# Fitting an antibody to the mixed surface of a SPOR domain-containing protein

A surface that mixes oily and charged side chains poses an awkward problem for a binder. Covering the hydrophobic groups is favorable, but any polar neighbor buried along with them gives up its water and needs a new partner. The target here, a SPOR domain-containing protein from Micrococcales, presented such a surface, with valine, methionine and phenylalanine sharing its strands with glutamine, threonine and glutamate.

Target sequence: MTMTTPKRSTEASLARSSIQWTIVQAGLWVGKANGEFAGMIEAHGDAGFSATTHRAKYLGSFPTVEAAKASFER

The binder was an antibody Fv, made of a heavy chain (HC) and a light chain (LC) variable domain.

Starting design: VH: QVQLVQSGAEVKKPGASVKVSCKASGYTFTNYFINWMRQAPGQGLEWMGWIFPLFASTKYADKFQGRVTFTLDTSISTAYMELSRLRSDDTAVYYCARQLGIFSEFDYWGQGTLVTVSS VL: DVVMTQSPLSLPVTLGQPASISCRSSQSLNEKNPPLFLHWYLQKPGQSPQLLIYKLSNRFSGVPDRFSGSGSGTDFTLKISRVEAEDVGVYYCMQSQDALYTFGQGTKLEIK

Folding the sequences together gives this model.
Amino acid sequence: MTMTTPKRSTEASLARSSIQWTIVQAGLWVGKANGEFAGMIEAHGDAGFSATTHRAKYLGSFPTVEAAKASFER
Amino acid sequence: QVQLVQSGAEVKKPGASVKVSCKASGYTFTNYFINWMRQAPGQGLEWMGWIFPLFASTKYADKFQGRVTFTLDTSISTAYMELSRLRSDDTAVYYCARQLGIFSEFDYWGQGTLVTVSS
Amino acid sequence: DVVMTQSPLSLPVTLGQPASISCRSSQSLNEKNPPLFLHWYLQKPGQSPQLLIYKLSNRFSGVPDRFSGSGSGTDFTLKISRVEAEDVGVYYCMQSQDALYTFGQGTKLEIK
Repeated sequence: MTMTTPKRSTEASLARSSIQWTIVQAGLWVGKANGEFAGMIEAHGDAGFSATTHRAKYLGSFPTVEAAKASFER
Repeated sequence: QVQLVQSGAEVKKPGASVKVSCKASGYTFTNYFINWMRQAPGQGLEWMGWIFPLFASTKYADKFQGRVTFTLDTSISTAYMELSRLRSDDTAVYYCARQLGIFSEFDYWGQGTLVTVSS
Repeated sequence: DVVMTQSPLSLPVTLGQPASISCRSSQSLNEKNPPLFLHWYLQKPGQSPQLLIYKLSNRFSGVPDRFSGSGSGTDFTLKISRVEAEDVGVYYCMQSQDALYTFGQGTKLEIK
């Protein structure tokens, strides 16, 4: 049996929740988890999609919106 | 047409609090961050923090943490900034501004609210 | 925090002449691909700031094409090809890279 202690428990807690993504404008997604703001995804055309947590931490840039969404599940 | 209209000028004594309003129109209020800045006389711009109306989520600049509170009344598309324990160096023009995403620019600004703190 | 340093702080210009304002960041703004997270605002006398250039080089709605922004890494420039009387005011750069937004000190453009 292994016990897991996430180092960034607030961000990890939100990232592990089922996040509902809503398009608020073309190319901009807002994530909600447990009624709370979980983060944002912004499209940059050919340059991909950036993902940011609710605490404004940059998670990276990704080739697809699906990959950007998945970055919140770690 | 996007517009942010702020409450009028305030004169306060040290130790008091001030609450500035920012009424938004011309867009879906809950879809955009509201940022607060201030500008002391003859000085540059200083960021104070943001609120995201959809969730009432806030972030405060470290300098203002513990003294500033952002609130909302979404029924009238209005954001509020309250600064407590005022001192003379809080004398400034306070601005609200709209922001779409966390990495985005502040595209529309309120007209500013002068807060003067003096004995 | 990312420190934004503008030069010059005071810029007297003859009408019709070009102007150039420098902004330098204490950290590279190109680390995140893309966009560049550098924006320019103009505060005309007695007015609130207004957006001029966003994401390095994009002119905001209604901004004349005599304004242009450029740069990379830590060095950024706002250029006005021909200064007009309505361009008087204080210009600020701002970085938005880490959501702890910081402004340059401002550059006051005046007609001499």

A script chose the replacements, and each mutant was built on the best design so far, called the baseline. All structures and binding outcomes were computational predictions, and none was measured. Residues are numbered sequentially along each chain, without an antibody numbering scheme.

## 1. HC F33E and HC L100F

HC F33, in CDR-H1, rested against target M40, while HC L100, in CDR-H3, lay against target Q25 and L28. The predicted outcome of replacing both was a large loss in binding.

The mutant could not be placed reliably on the target. A charged glutamate probably suited the methionine poorly, but the bulkier phenylalanine could also have been responsible. Neither replacement was kept.

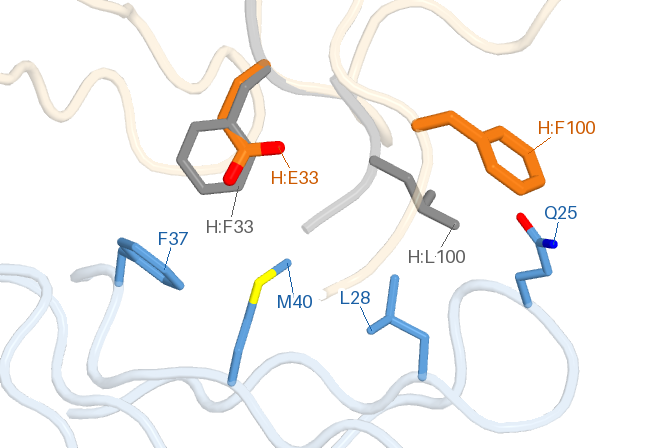
HC F33E and L100F, laid onto the earlier design's pose near target Q25, L28, F37 and M40, with old side chains gray, new ones orange and target residues blue. In every panel, a dashed line is a polar contact in that particular model; the description keeps to bonds found in a majority of the models.

## 2. HC N31V and LC P35K

HC N31 only grazed target V24, and LC P35, in CDR-L1, had no consistent partner. In the model, the double mutant bound about as well as the baseline.

The valine brushed target V24 and Q25, and the lysine found no lasting contact. Elsewhere, a salt bridge between LC K55 and target E42 disappeared. Both new side chains seemed too peripheral to add much, and the baseline stood.

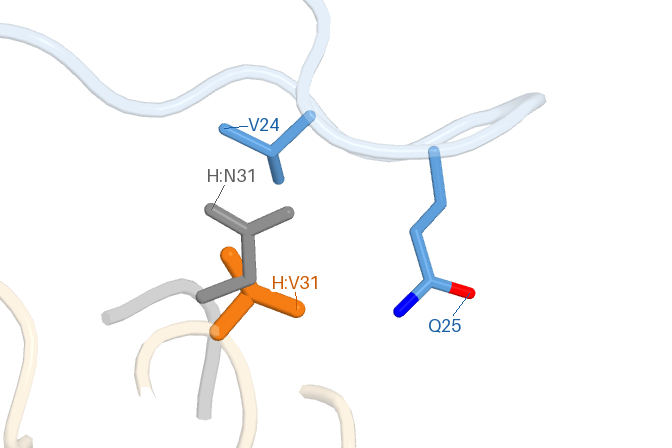
HC N31V beside target V24 and Q25.

## 3. HC F55Y

HC F55, in CDR-H2, sat against target V30, K32, E36 and F37. Replacing it with tyrosine appeared to impair predicted binding.

No dependable pose emerged to show why. Tyrosine adds only a hydroxyl, so the ring's tip may have lacked the room or the polar partner for one. Phenylalanine stayed.

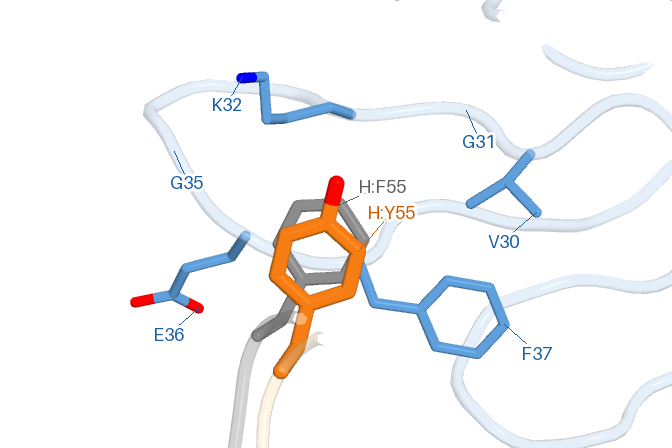
HC F55Y among target V30, K32, E36 and F37.

## 4. HC L100K

HC L100 touched target Q25 and L28. The lysine mutant looked like a better binder than the baseline in the prediction.

Lysine kept both contacts and added a hydrogen bond to the backbone of target A26, while the backbone of HC N31 gained one to target Q25. Its carbon chain probably stood in for leucine while its amine reached a polar partner. HC L100K joined the baseline.

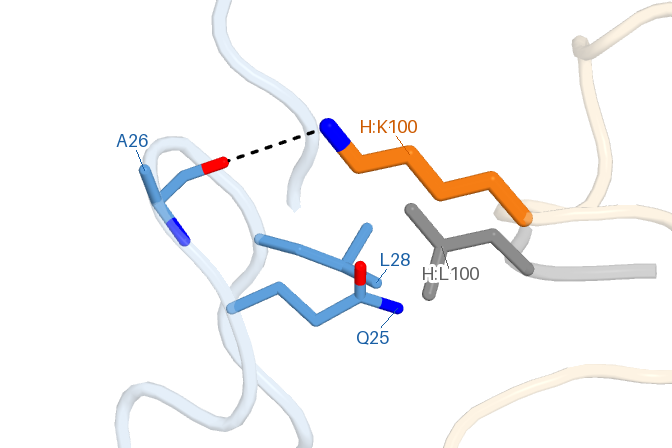
HC L100K with target Q25, A26 and L28.

## 5. HC I102W

HC I102, in CDR-H3, contacted target T52 and A56. With tryptophan in its place, computed binding was essentially unaffected.

The large ring kept those neighbors and reached target F37, M40, T53 and H54, but HC S57 lost touch with target F37. The cost of accommodating so much bulk may have offset the wider coverage. The replacement was not kept.

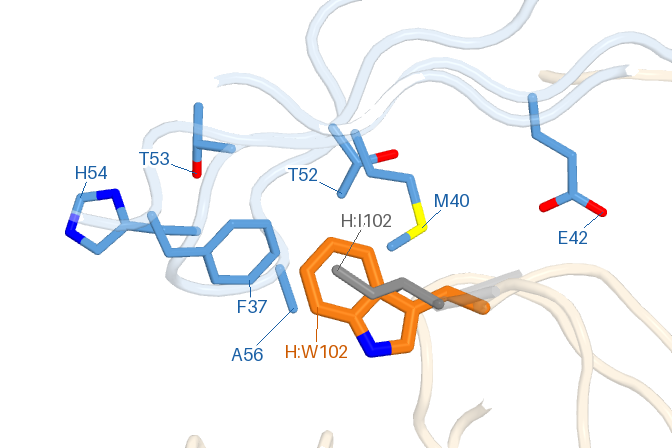
HC I102W with target F37, M40, T52, T53, H54 and A56.

## 6. LC P34E

LC P34, in CDR-L1, had touched target A47 in the starting design but had no stable contact in this baseline. The expected outcome of a glutamate here was no real change in binding.

The glutamate hydrogen-bonded to target Y58 and touched target S61. LC F37 also met target Y58, and LC K55 met target H44. The new hydrogen bond may simply have replaced one to water, although the contacts did not explain the lack of gain. Proline remained.

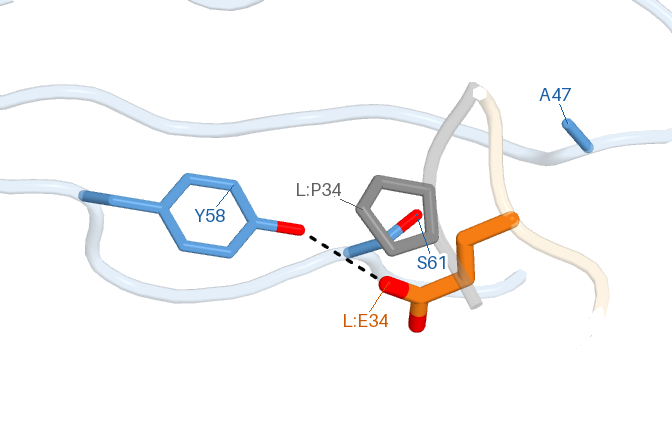
LC P34E near target A47, Y58 and S61.

## 7. HC F103E

HC F103, in CDR-H3, lay across target S50, T52 and Y58. The glutamate mutant behaved in the model as the baseline's rough equal.

Glutamate still touched target T52 and Y58 and formed a hydrogen bond to the threonine. Again LC F37 met target Y58 and LC K55 met target H44. The replacement was not kept, but it suggested that this hydroxyl-rich patch did not need an aromatic partner.

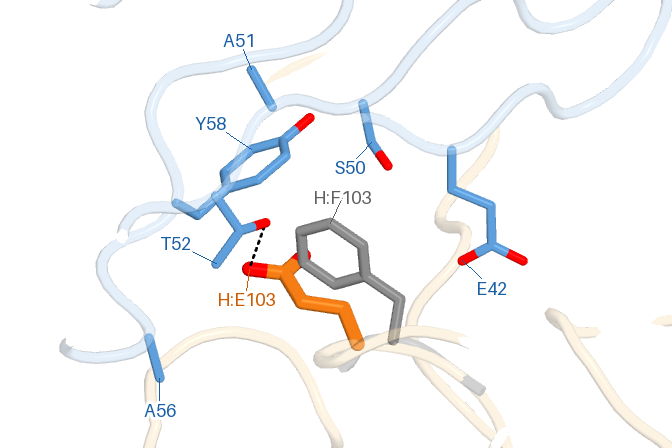
HC F103E with target E42, S50, T52 and Y58.

## 8. HC I102L and LC P35S

In this baseline, HC I102 touched target T52 and A56, and LC P35 leaned on target H44. Together, the replacements appeared to improve predicted binding greatly.

Leucine kept target T52 and reached the hydrophobic pair F37 and M40, while the serine made no persistent contact. HC W50 now met target F37, HC F103 met target E42, and LC N33 met target A47. Hydrogen bonds from HC N31 and K100 to the backbone of target V24 and A26, respectively, were lost.

Leucine branches farther from the backbone than isoleucine and may have fitted the oily patch without tryptophan's bulk. Removing a proline may also have relaxed CDR-L1, so neither replacement could take sole credit. Both entered the baseline.

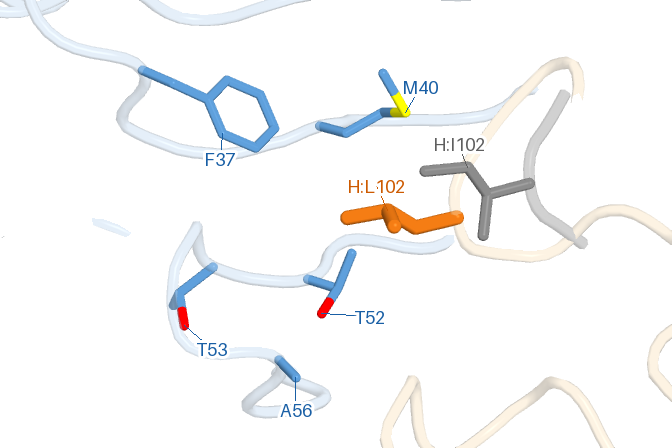
HC I102L with target F37, M40, T52 and A56.

## 9. HC I51M and HC L102R

HC I51, in CDR-H2, had no regular contact with the target, whereas HC L102 covered target F37, M40 and T52. This mutant looked like a far worse binder in the prediction.

Methionine found no partner either. Arginine kept target T52 and hydrogen-bonded to the backbone of target A56, and the backbone at HC 102 and 103 bonded to target E42. The hydrogen bonds lost in mutant 8 returned as well. However, arginine left target F37 and M40, and HC F33, W50 and S57 all lost target F37.

The polar gains apparently could not repay the lost hydrophobic contact, though HC I51M may have contributed. Both replacements were dropped.

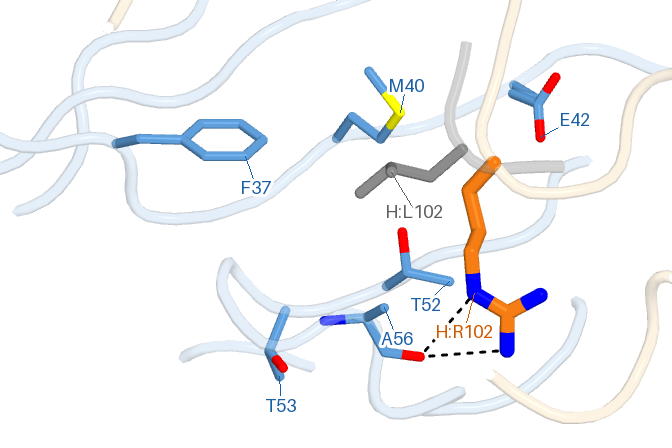
HC L102R with target F37, M40, E42, T52 and A56.

## 10. HC S104R and LC N33F

HC S104, in CDR-H3, just skimmed target E42, and LC N33, in CDR-L1, rested on target A47. When both were replaced, modelled binding suffered.

Arginine formed a salt bridge with target E42, and phenylalanine touched target H44, A47 and S61. These contacts did not explain the decline, which could have come from either enlarged side chain. The baseline was unchanged.

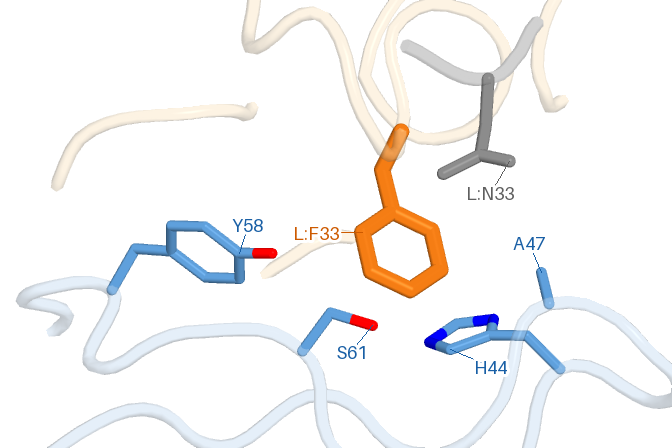
LC N33F near target H44, A47, Y58 and S61, with the old binder laid onto the new pose.

## 11. LC L36F and LC F37Q

In CDR-L1, LC L36 pressed against target H44, and LC F37 lightly brushed target H44, S50, Y58 and S61. The computed outcome for binding was a large loss.

Neither new residue held a contact, and the pose shifted. Some HC contacts formed, but HC W50 and L102 lost target F37, and HC F52 lost target M40. One or both of the original LC residues probably helped to position the HC over the hydrophobic patch, and both were retained.

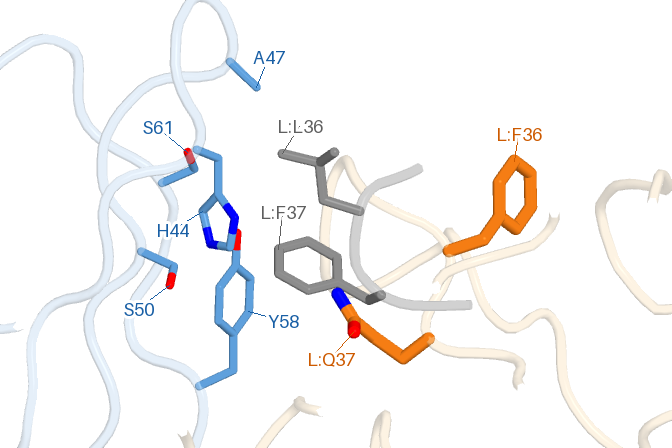
LC L36F and F37Q with target H44, A47, S50, Y58 and S61.

## 12. HC F103T

HC F103 now spanned target E42, S50, A51, T52 and Y58. The threonine mutant behaved as an improved binder in the model.

Threonine concentrated on target E42, hydrogen-bonding to it through both side chain and backbone. The backbone of HC L102 bonded to the same glutamate, which lost its salt bridge to LC K55. LC A99 also gained a backbone-to-backbone hydrogen bond with target A56. A small hydroxyl-bearing residue probably let the loop settle around the carboxylate. HC F103T was carried forward.

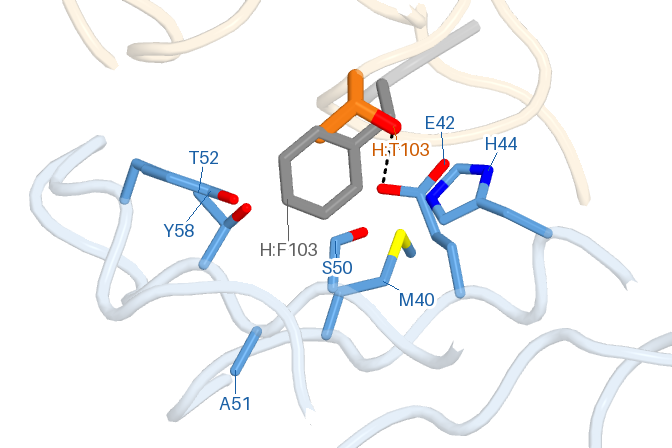
HC F103T with target E42, S50, A51, T52 and Y58.

## 13. HC T103L

HC T103 sat against target E42 and hydrogen-bonded to it. Switching to leucine appeared to weaken predicted binding.

Leucine kept the backbone bond and touched target Y58, but had no hydroxyl to offer the glutamate. HC W50 also lost target F37, and HC K59 lost target R55 and A56. This supported the idea that threonine's small size and hydroxyl mattered, and threonine stayed.

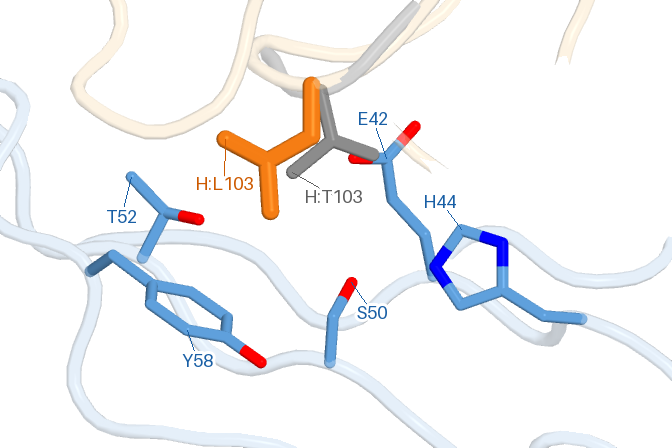
HC T103L with target E42, T52 and Y58.

## 14. LC A99V

LC A99, in CDR-L3, nestled against target A56, with a hydrogen bond joining their backbones. In the prediction, the valine mutant looked like a worse binder than the baseline.

Valine still touched target A56, but the hydrogen bond was gone. LC L100 lost target A56, HC K59 lost target R55, and HC T103 fitted less closely against target E42. The branched side chain probably held the backbones apart. Alanine was retained.

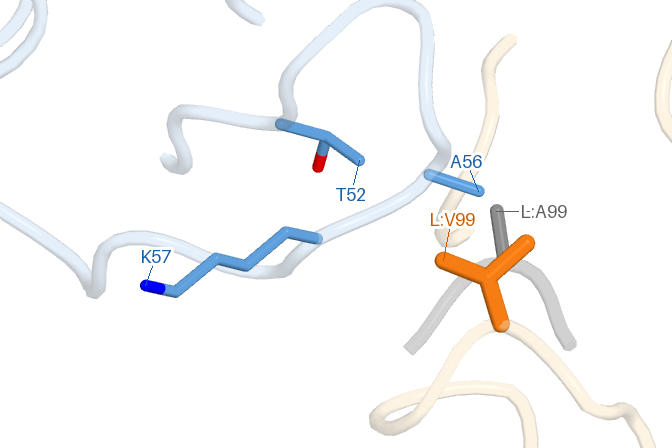
LC A99V beside target T52, A56 and K57.

## 15. HC F52Y

HC F52, in CDR-H2, covered target V30, F37 and M40. With tyrosine there, predicted binding was about the same.

The ring kept the same partners. Unlike at HC 55, the hydroxyl seemed to be accommodated, but it gained nothing and was not carried forward.

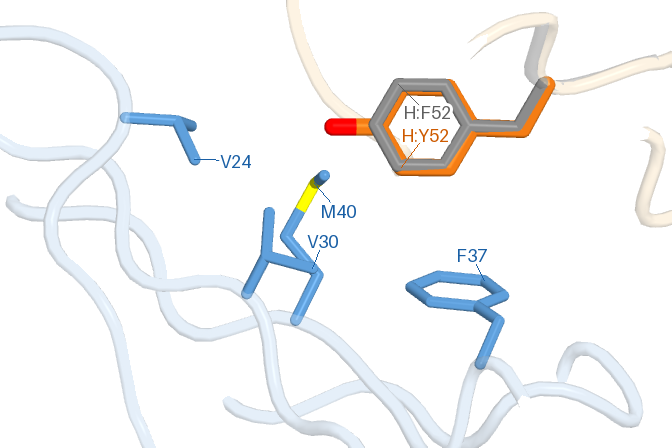
HC F52Y with target V24, V30, F37 and M40.

## What this target wants from a binder

The best design overall was mutant 12, carrying HC L100K, I102L and F103T together with LC P35S. It was predicted to bind far better than the start, with a confidently modelled interface.

Final design: VH: QVQLVQSGAEVKKPGASVKVSCKASGYTFTNYFINWMRQAPGQGLEWMGWIFPLFASTKYADKFQGRVTFTLDTSISTAYMELSRLRSDDTAVYYCARQKGLTSEFDYWGQGTLVTVSS VL: DVVMTQSPLSLPVTLGQPASISCRSSQSLNEKNPSLFLHWYLQKPGQSPQLLIYKLSNRFSGVPDRFSGSGSGTDFTLKISRVEAEDVGVYYCMQSQDALYTFGQGTKLEIK

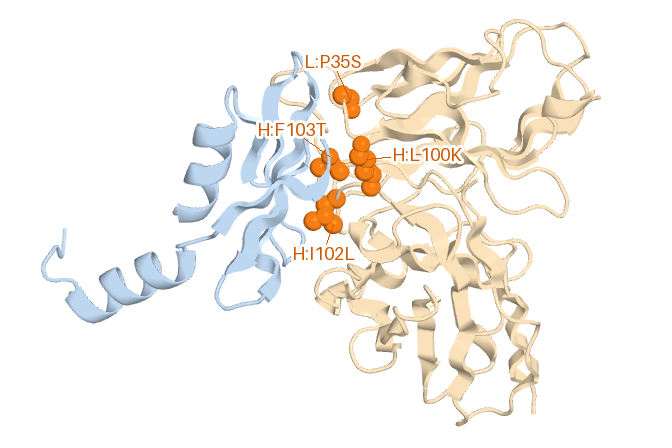
The whole final complex, with the target pale blue, the binder pale orange and side chains that differ from the start shown as orange spheres.

The predictions favored hydrophobic cover over target V30, F37 and M40, supplied by the aromatic HC F33, W50, F52 and F55 and by leucine at HC 102. Tyrosine was tolerated at HC 52 but disfavored at HC 55.

Around that patch, they favored well-placed polar groups. Target E42 took hydrogen bonds from HC T103, HC S104 and the backbone of HC L102. Lysine was preferred to leucine at HC 100, beside target Q25 and L28, although its bond to target A26 did not persist. On the LC, a small alanine at 99 allowed backbone pairing with target A56, while the hydrophobic L36 and F37 met target H44 and Y58.

The predictions argued against valine at LC 99 and against trading the threonine at HC 103 for a larger hydrophobe. Paired replacements also cautioned, less conclusively, against charge at HC 33 or 102, bulk at HC 104 or LC 33, and disturbing LC 36 and 37. Extra contacts alone often brought no predicted gain, and the favored design kept the oily patch covered while giving its polar neighbors partners that fitted.